# Fitting a minibinder to a greasy surface with charged neighbors

How do you cover a patch of leucines, isoleucines and tryptophans while satisfying the charged side chains scattered among them? Nonpolar groups benefit from leaving water, but charges need new partners when they do. That is the problem posed by this site on a DinB-like domain-containing protein from a Gemmatimonadaceae bacterium. All structures and outcomes here come from a prediction model, and real binding may differ.

The target: MELDLTQGIAVLERTPQTLRAMLSGLSDDWLRGTEDPETWSPYTVVGHLIHGERSDWIHPAFGPVTLRQLLATWVAHDLGHVAQIARVMAKQYRDAVGPWRAYLPVMDR

The starting 89-residue minibinder: SKVKKFLKILSEEAGDDEIADMDEDEFLASLKGKDPKTLSKYIVSYLEAIKKYAEIGNEEALDILLSYDGLSIANFVKGAYYYKTIFNN

Each variant is compared with the parent sequence, the best design up to that point. Residues belong to the binder unless marked as the target's.

## 1. Is Y68P/Y83K/N88E a predicted upgrade over the starting design?

Yes, it is a predicted upgrade, and it becomes the parent sequence. In helix 5, proline gives up the tyrosine's contacts with target R54 and I58, while K83 still rests against target I50, plausibly through its hydrocarbon stem. In the terminal loop, E88 grazes target R20, an opposite charge. Elsewhere, E48 meets target L5. No single replacement can take the credit.

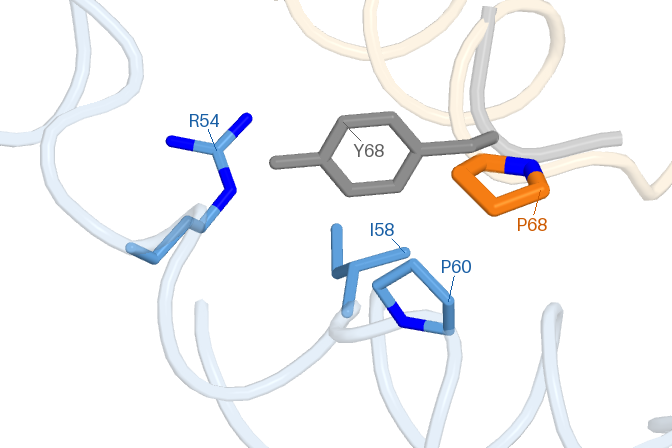
Y68P beside target R54, I58 and P60, with the old side chain gray, the new one orange and target residues blue. Dashes in these pictures mark polar contacts in a single prediction; only those that persist from model to model count as bonds in the text.

## 2. Is K51R/P68N modelled as a weaker or stronger partner?

Weaker, the model suggests. In helix 3, arginine keeps lysine's positive charge and its contacts with target L5 and L67. N68 only brushes target R54, which S72 now leans on. These contacts do not explain the decline.

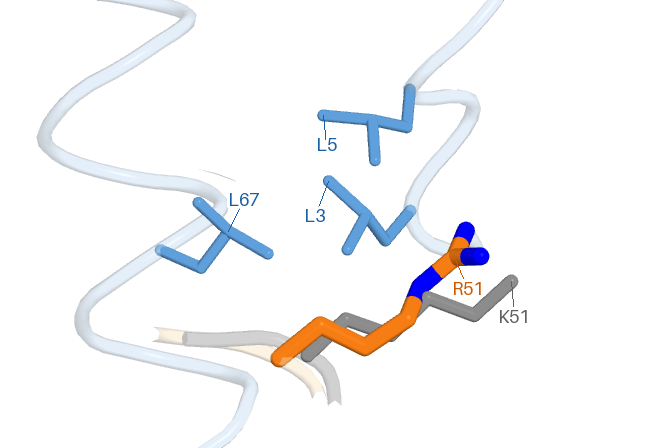
K51R with target L3, L5 and L67.

## 3. Would I43T/L71E hurt how the binder is expected to stick?

Yes, it is predicted to hurt badly. Position 43 skims target W74 either way. L71 lies against target I58 and L70, but glutamate keeps only I58, and helix 3 loses contacts with target L5 and L70. Placing a charge among greasy side chains is a likely cost.

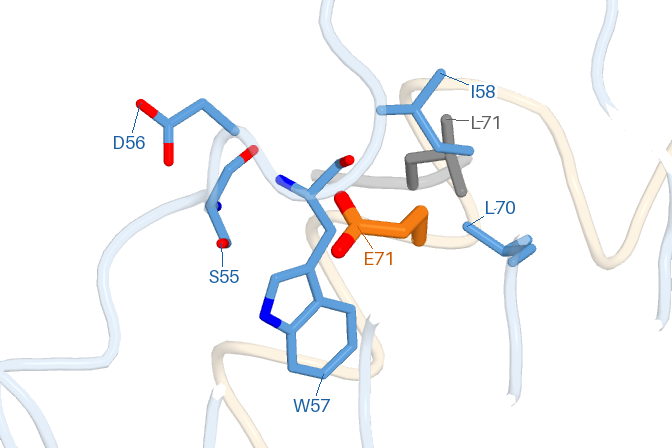
L71E with target W57, I58 and L70.

## 4. Could K51F/I86D give a tighter predicted hold?

No, the predicted hold is far looser. The model cannot place this variant reliably, so its contacts are unknown. In the parent sequence, K51 touches target L5 and L67, and I86 covers target P16 and L19. Aspartate seems poorly suited to that second nonpolar patch, though either replacement could be responsible.

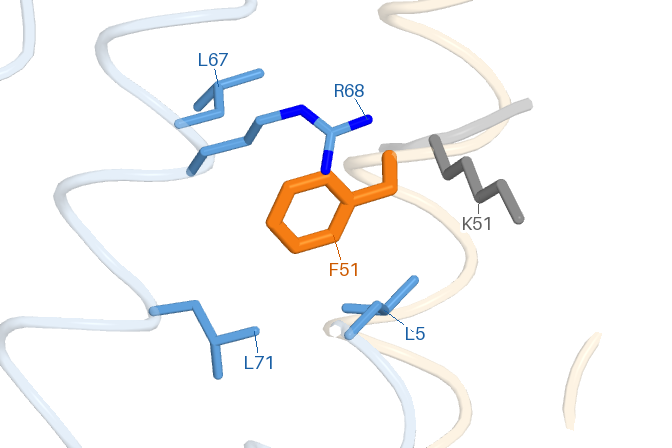
K51F with target L5, L67, R68 and L71.

## 5. Does S40T/A74L/I86L improve or worsen computed binding?

It worsens computed binding sharply. T40 loses serine's hydrogen bond to target E13, and L86 leaves target P16 and L19 for R20. L74 still meets target W74, but neighboring N75 loses its hydrogen bond and packing there, perhaps crowded out by the larger side chain.

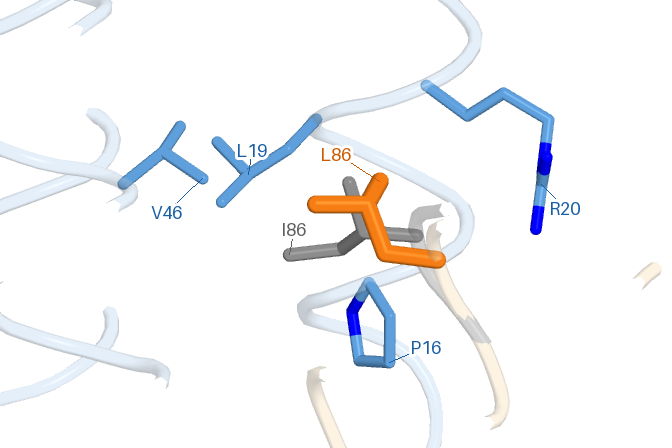
I86L with target P16, L19, R20 and V46.

## 6. What would you anticipate from L47I/L66E?

A steep decline in predicted binding. I47, in helix 3, keeps target L5, I9 and L67 but trades target W74 for target L71. In helix 4, E66 abandons the leucine's contact with target V65. Both the altered branching and the new charge may spoil a nonpolar fit.

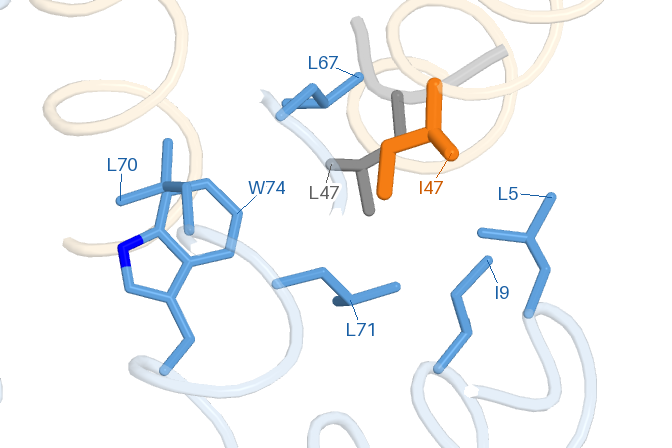
L47I with target L5, I9, L67, L71 and W74.

## 7. Is K78T/I86L a predicted upgrade over the parent sequence?

No, it is a large predicted downgrade. In helix 5, K78 lies along target W74 and forms a salt bridge with target D78. Short, neutral threonine keeps only the tryptophan contact. Losing the charge pair is a plausible cost, although L86 also changes the packing, adding target R20 and V46.

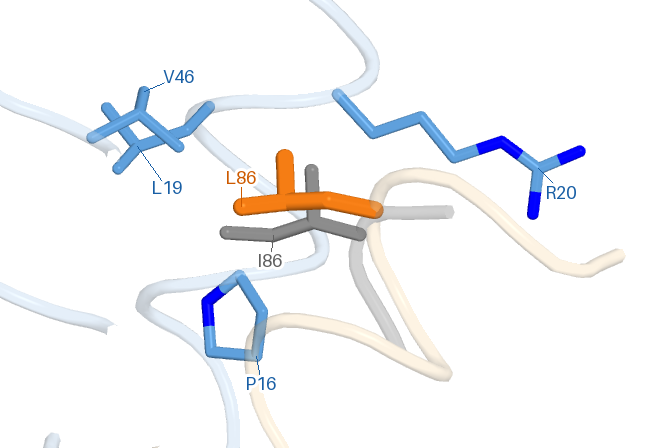
I86L amid target P16, L19, R20 and V46.

## 8. Is E48G/L66G expected to be a weaker or stronger partner?

Weaker, according to the prediction. G48 loses target L5, and G66 gives up target V65 for a glancing touch on L67. Glycine has no side chain to bury and tends to destabilize helices, either of which could matter here.

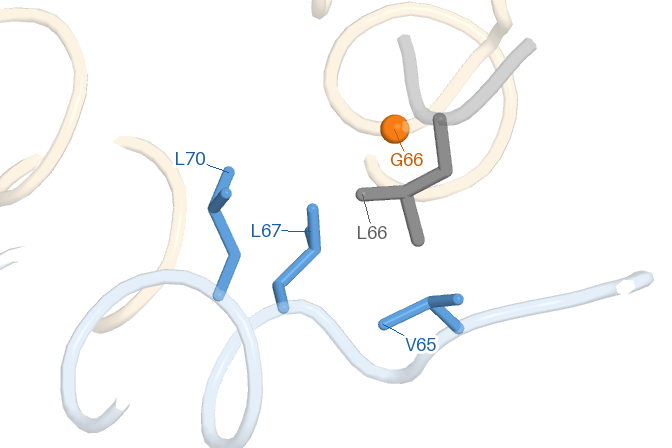
L66G with target V65, L67 and L70.

## 9. Would P68W/I86Y hurt the modelled grip?

Yes, it is predicted to hurt considerably. W68 reaches target R54 and I58, and Y86 spreads across target P16, L19, R20 and V46. However, the binder shifts, and N75 loses its hydrogen bond and packing with target W74. The bulky rings may win local contacts at the expense of the overall fit.

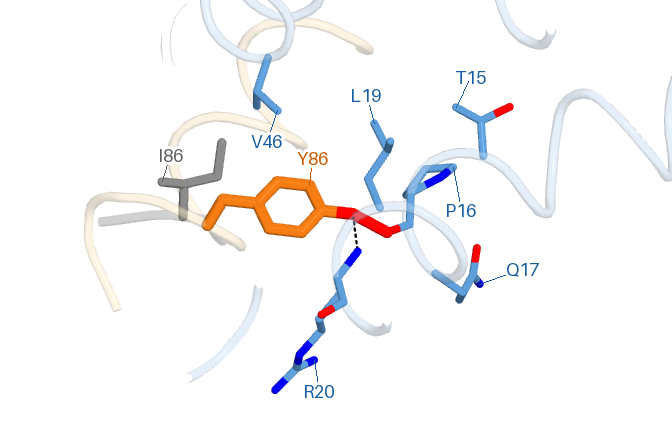
I86Y with target P16, L19, R20 and V46, the old binder overlaid on the new pose.

## 10. Could L71I/F76Y tighten the computed hold?

Yes, the computed hold is tighter, and this becomes the parent sequence. Where leucine presses on target I58 and L70, I71 lightly touches target W57, V65 and L70. Position 76 makes no lasting target contact with either ring, while L66 gains target T66. The contacts offer no clear reason for the gain.

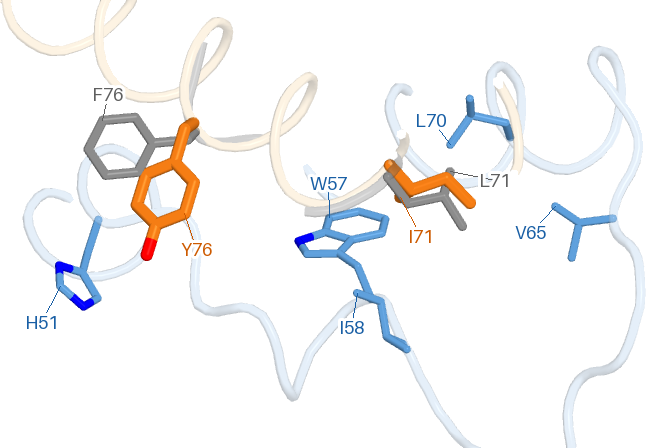
L71I/F76Y with target H51, W57, I58, V65 and L70.

## 11. Does V44L/F87I improve or worsen predicted binding?

It worsens predicted binding greatly. Despite being larger than valine, L44 only grazes target I9. Near the end of helix 5, F87 spans target V46 and I50, whereas isoleucine reaches only I50. Both replacements stay hydrophobic, which suggests that shape matters too.

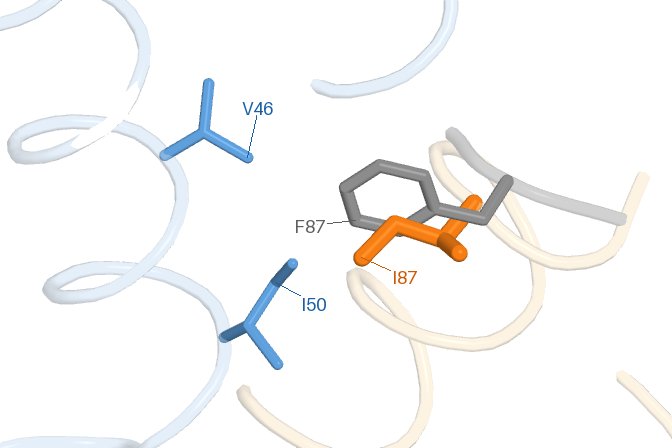
F87I with target V46 and I50.

## 12. What outcome would you expect from I50S/Y81F?

An improvement in predicted binding, so both replacements join the parent sequence. S50 still touches target L67. F81 loses the hydrogen bond to the backbone of target E13 but keeps its ring against target E13 and P16, so the hydroxyl appears dispensable. L66 and I71 settle against target L67 and L70 respectively, which may contribute.

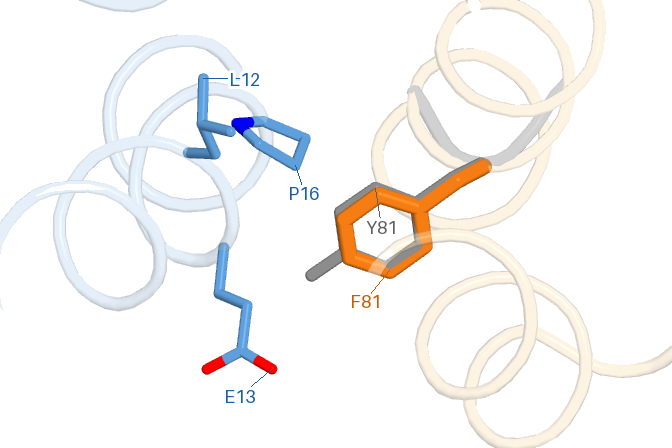
Y81F with target L12, E13 and P16.

## 13. Is I71V/K83N an upgrade for modelled binding?

No, it is a modelled downgrade. V71 still meets target L70, and N83 still meets target I50, though these shorter side chains may cover them less well. Elsewhere, E48 loses target L5, and N89 loses its backbone hydrogen bond to target R20 as I86 gains one.

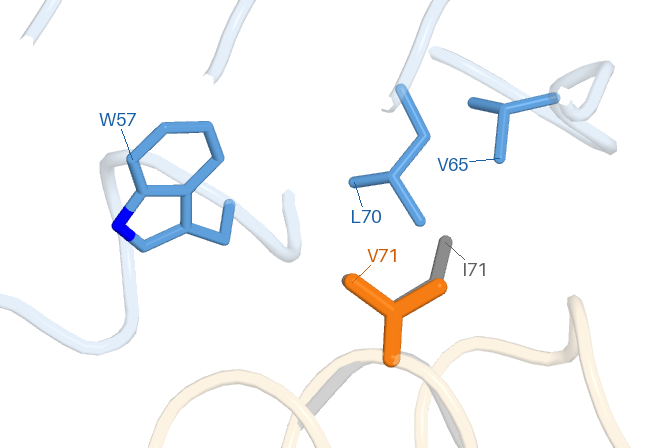
I71V with target W57, V65 and L70.

## 14. Is E55D/I71Y a weaker or stronger partner in the model?

Weaker, by the model's estimate. The shorter D55 withdraws from target E2, removing both a contact and a close pairing of like charges. Y71 adds target I58 and V65 and hydrogen bonds to the backbone of target H59. However, P68, E48 and N89 lose contacts, so accommodating the ring may carry a price elsewhere.

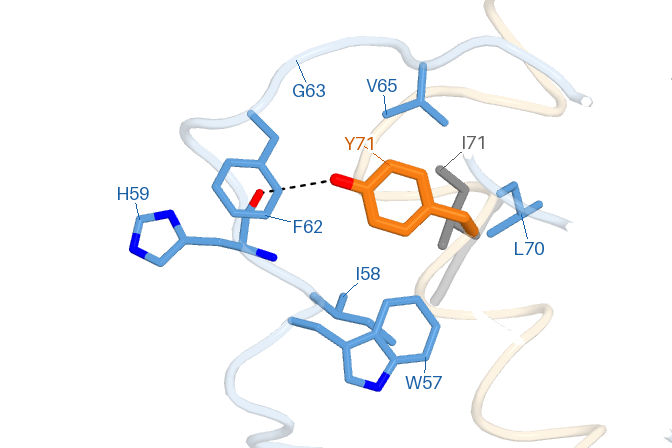
I71Y with target I58, H59, V65 and L70.

## 15. Would P68S/K78L/Y82F hurt predicted binding?

Yes, it is expected to hurt severely. S68 loses proline's contact with target I58. L78 stays on target W74 but cannot form the salt bridge to target D78. F82 keeps nonpolar contacts but lacks tyrosine's hydrogen bonds to target D78 and the backbone of target L12. Stripping that aspartate of both partners is a likely penalty.

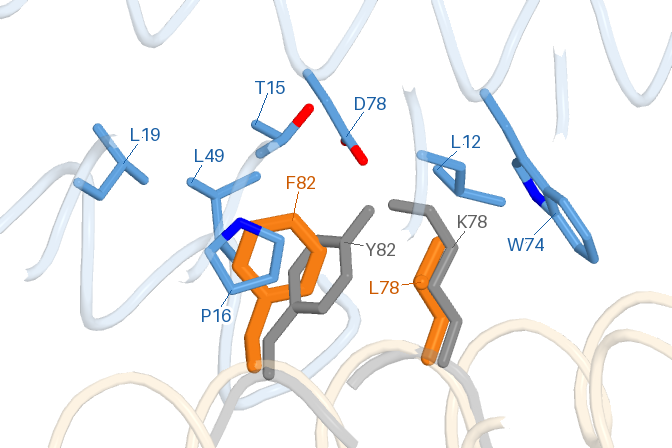
Y82F/K78L with target L12, P16, W74 and D78.

## 16. What would you anticipate if you tried E48K/F87K?

A large drop in predicted binding. K48 reverses the charge and loses target L5. K87 leaves target V46 and I50, and neighboring I86 slips off target L19. Lysine probably prefers water to the greasy patch that phenylalanine covers.

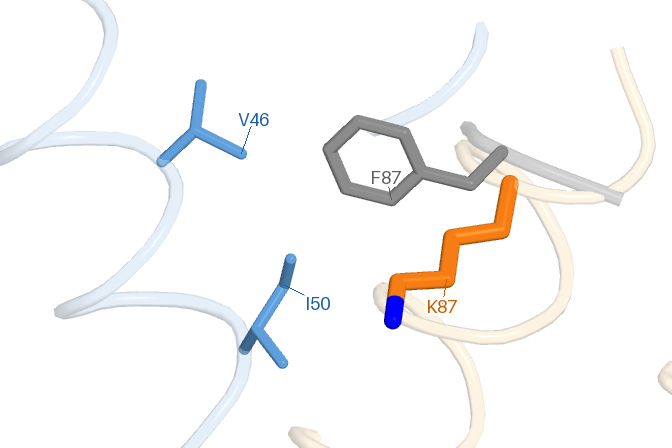
F87K with target V46 and I50.

## What this target wants from a binder

The best design is variant 12, which carries I50S/Y68P/L71I/F76Y/Y81F/Y83K/N88E. It is predicted to bind far better than the start, with a confidently modelled interface.

Its sequence: SKVKKFLKILSEEAGDDEIADMDEDEFLASLKGKDPKTLSKYIVSYLEASKKYAEIGNEEALDILLSPDGISIANYVKGAFYKKTIFEN

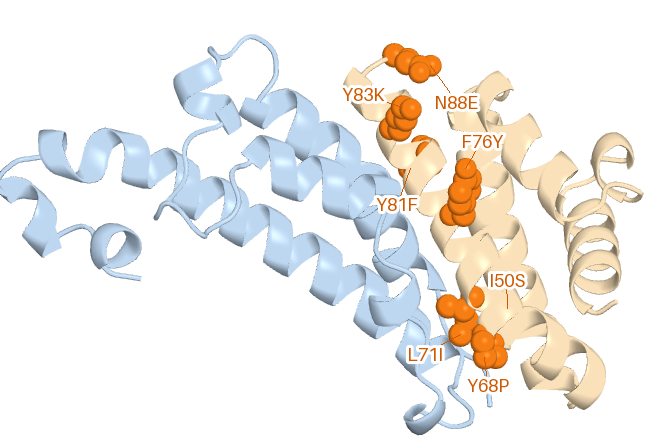
The final complex, with the target pale blue, the binder pale orange and side chains that differ from the start as orange spheres.

Helices 3 and 5 carry most of the interface. Because every variant combines replacements, preferences at individual positions remain inferences.

The predictions favor well-fitted nonpolar side chains: V44 and L47 on target I9, L47 and Y46 on target W74, L66 near target L67, and isoleucine at 71 against target L70. Further along, they favor F81 and I86 around target P16, and F87 across target V46 and I50.

They also favor keeping specific polar partners: K78 and Y82 for target D78, S40 for target E13, and N75 for target W74, with a small alanine beside it at 74.

The predictions argue against charges at 66, 71, 86 and 87, glycines at 48 and 66, and adding large rings at 68, 71 or 86. Even swapping leucine and isoleucine deserves care, since this surface appears to reward a matching shape more than extra contact.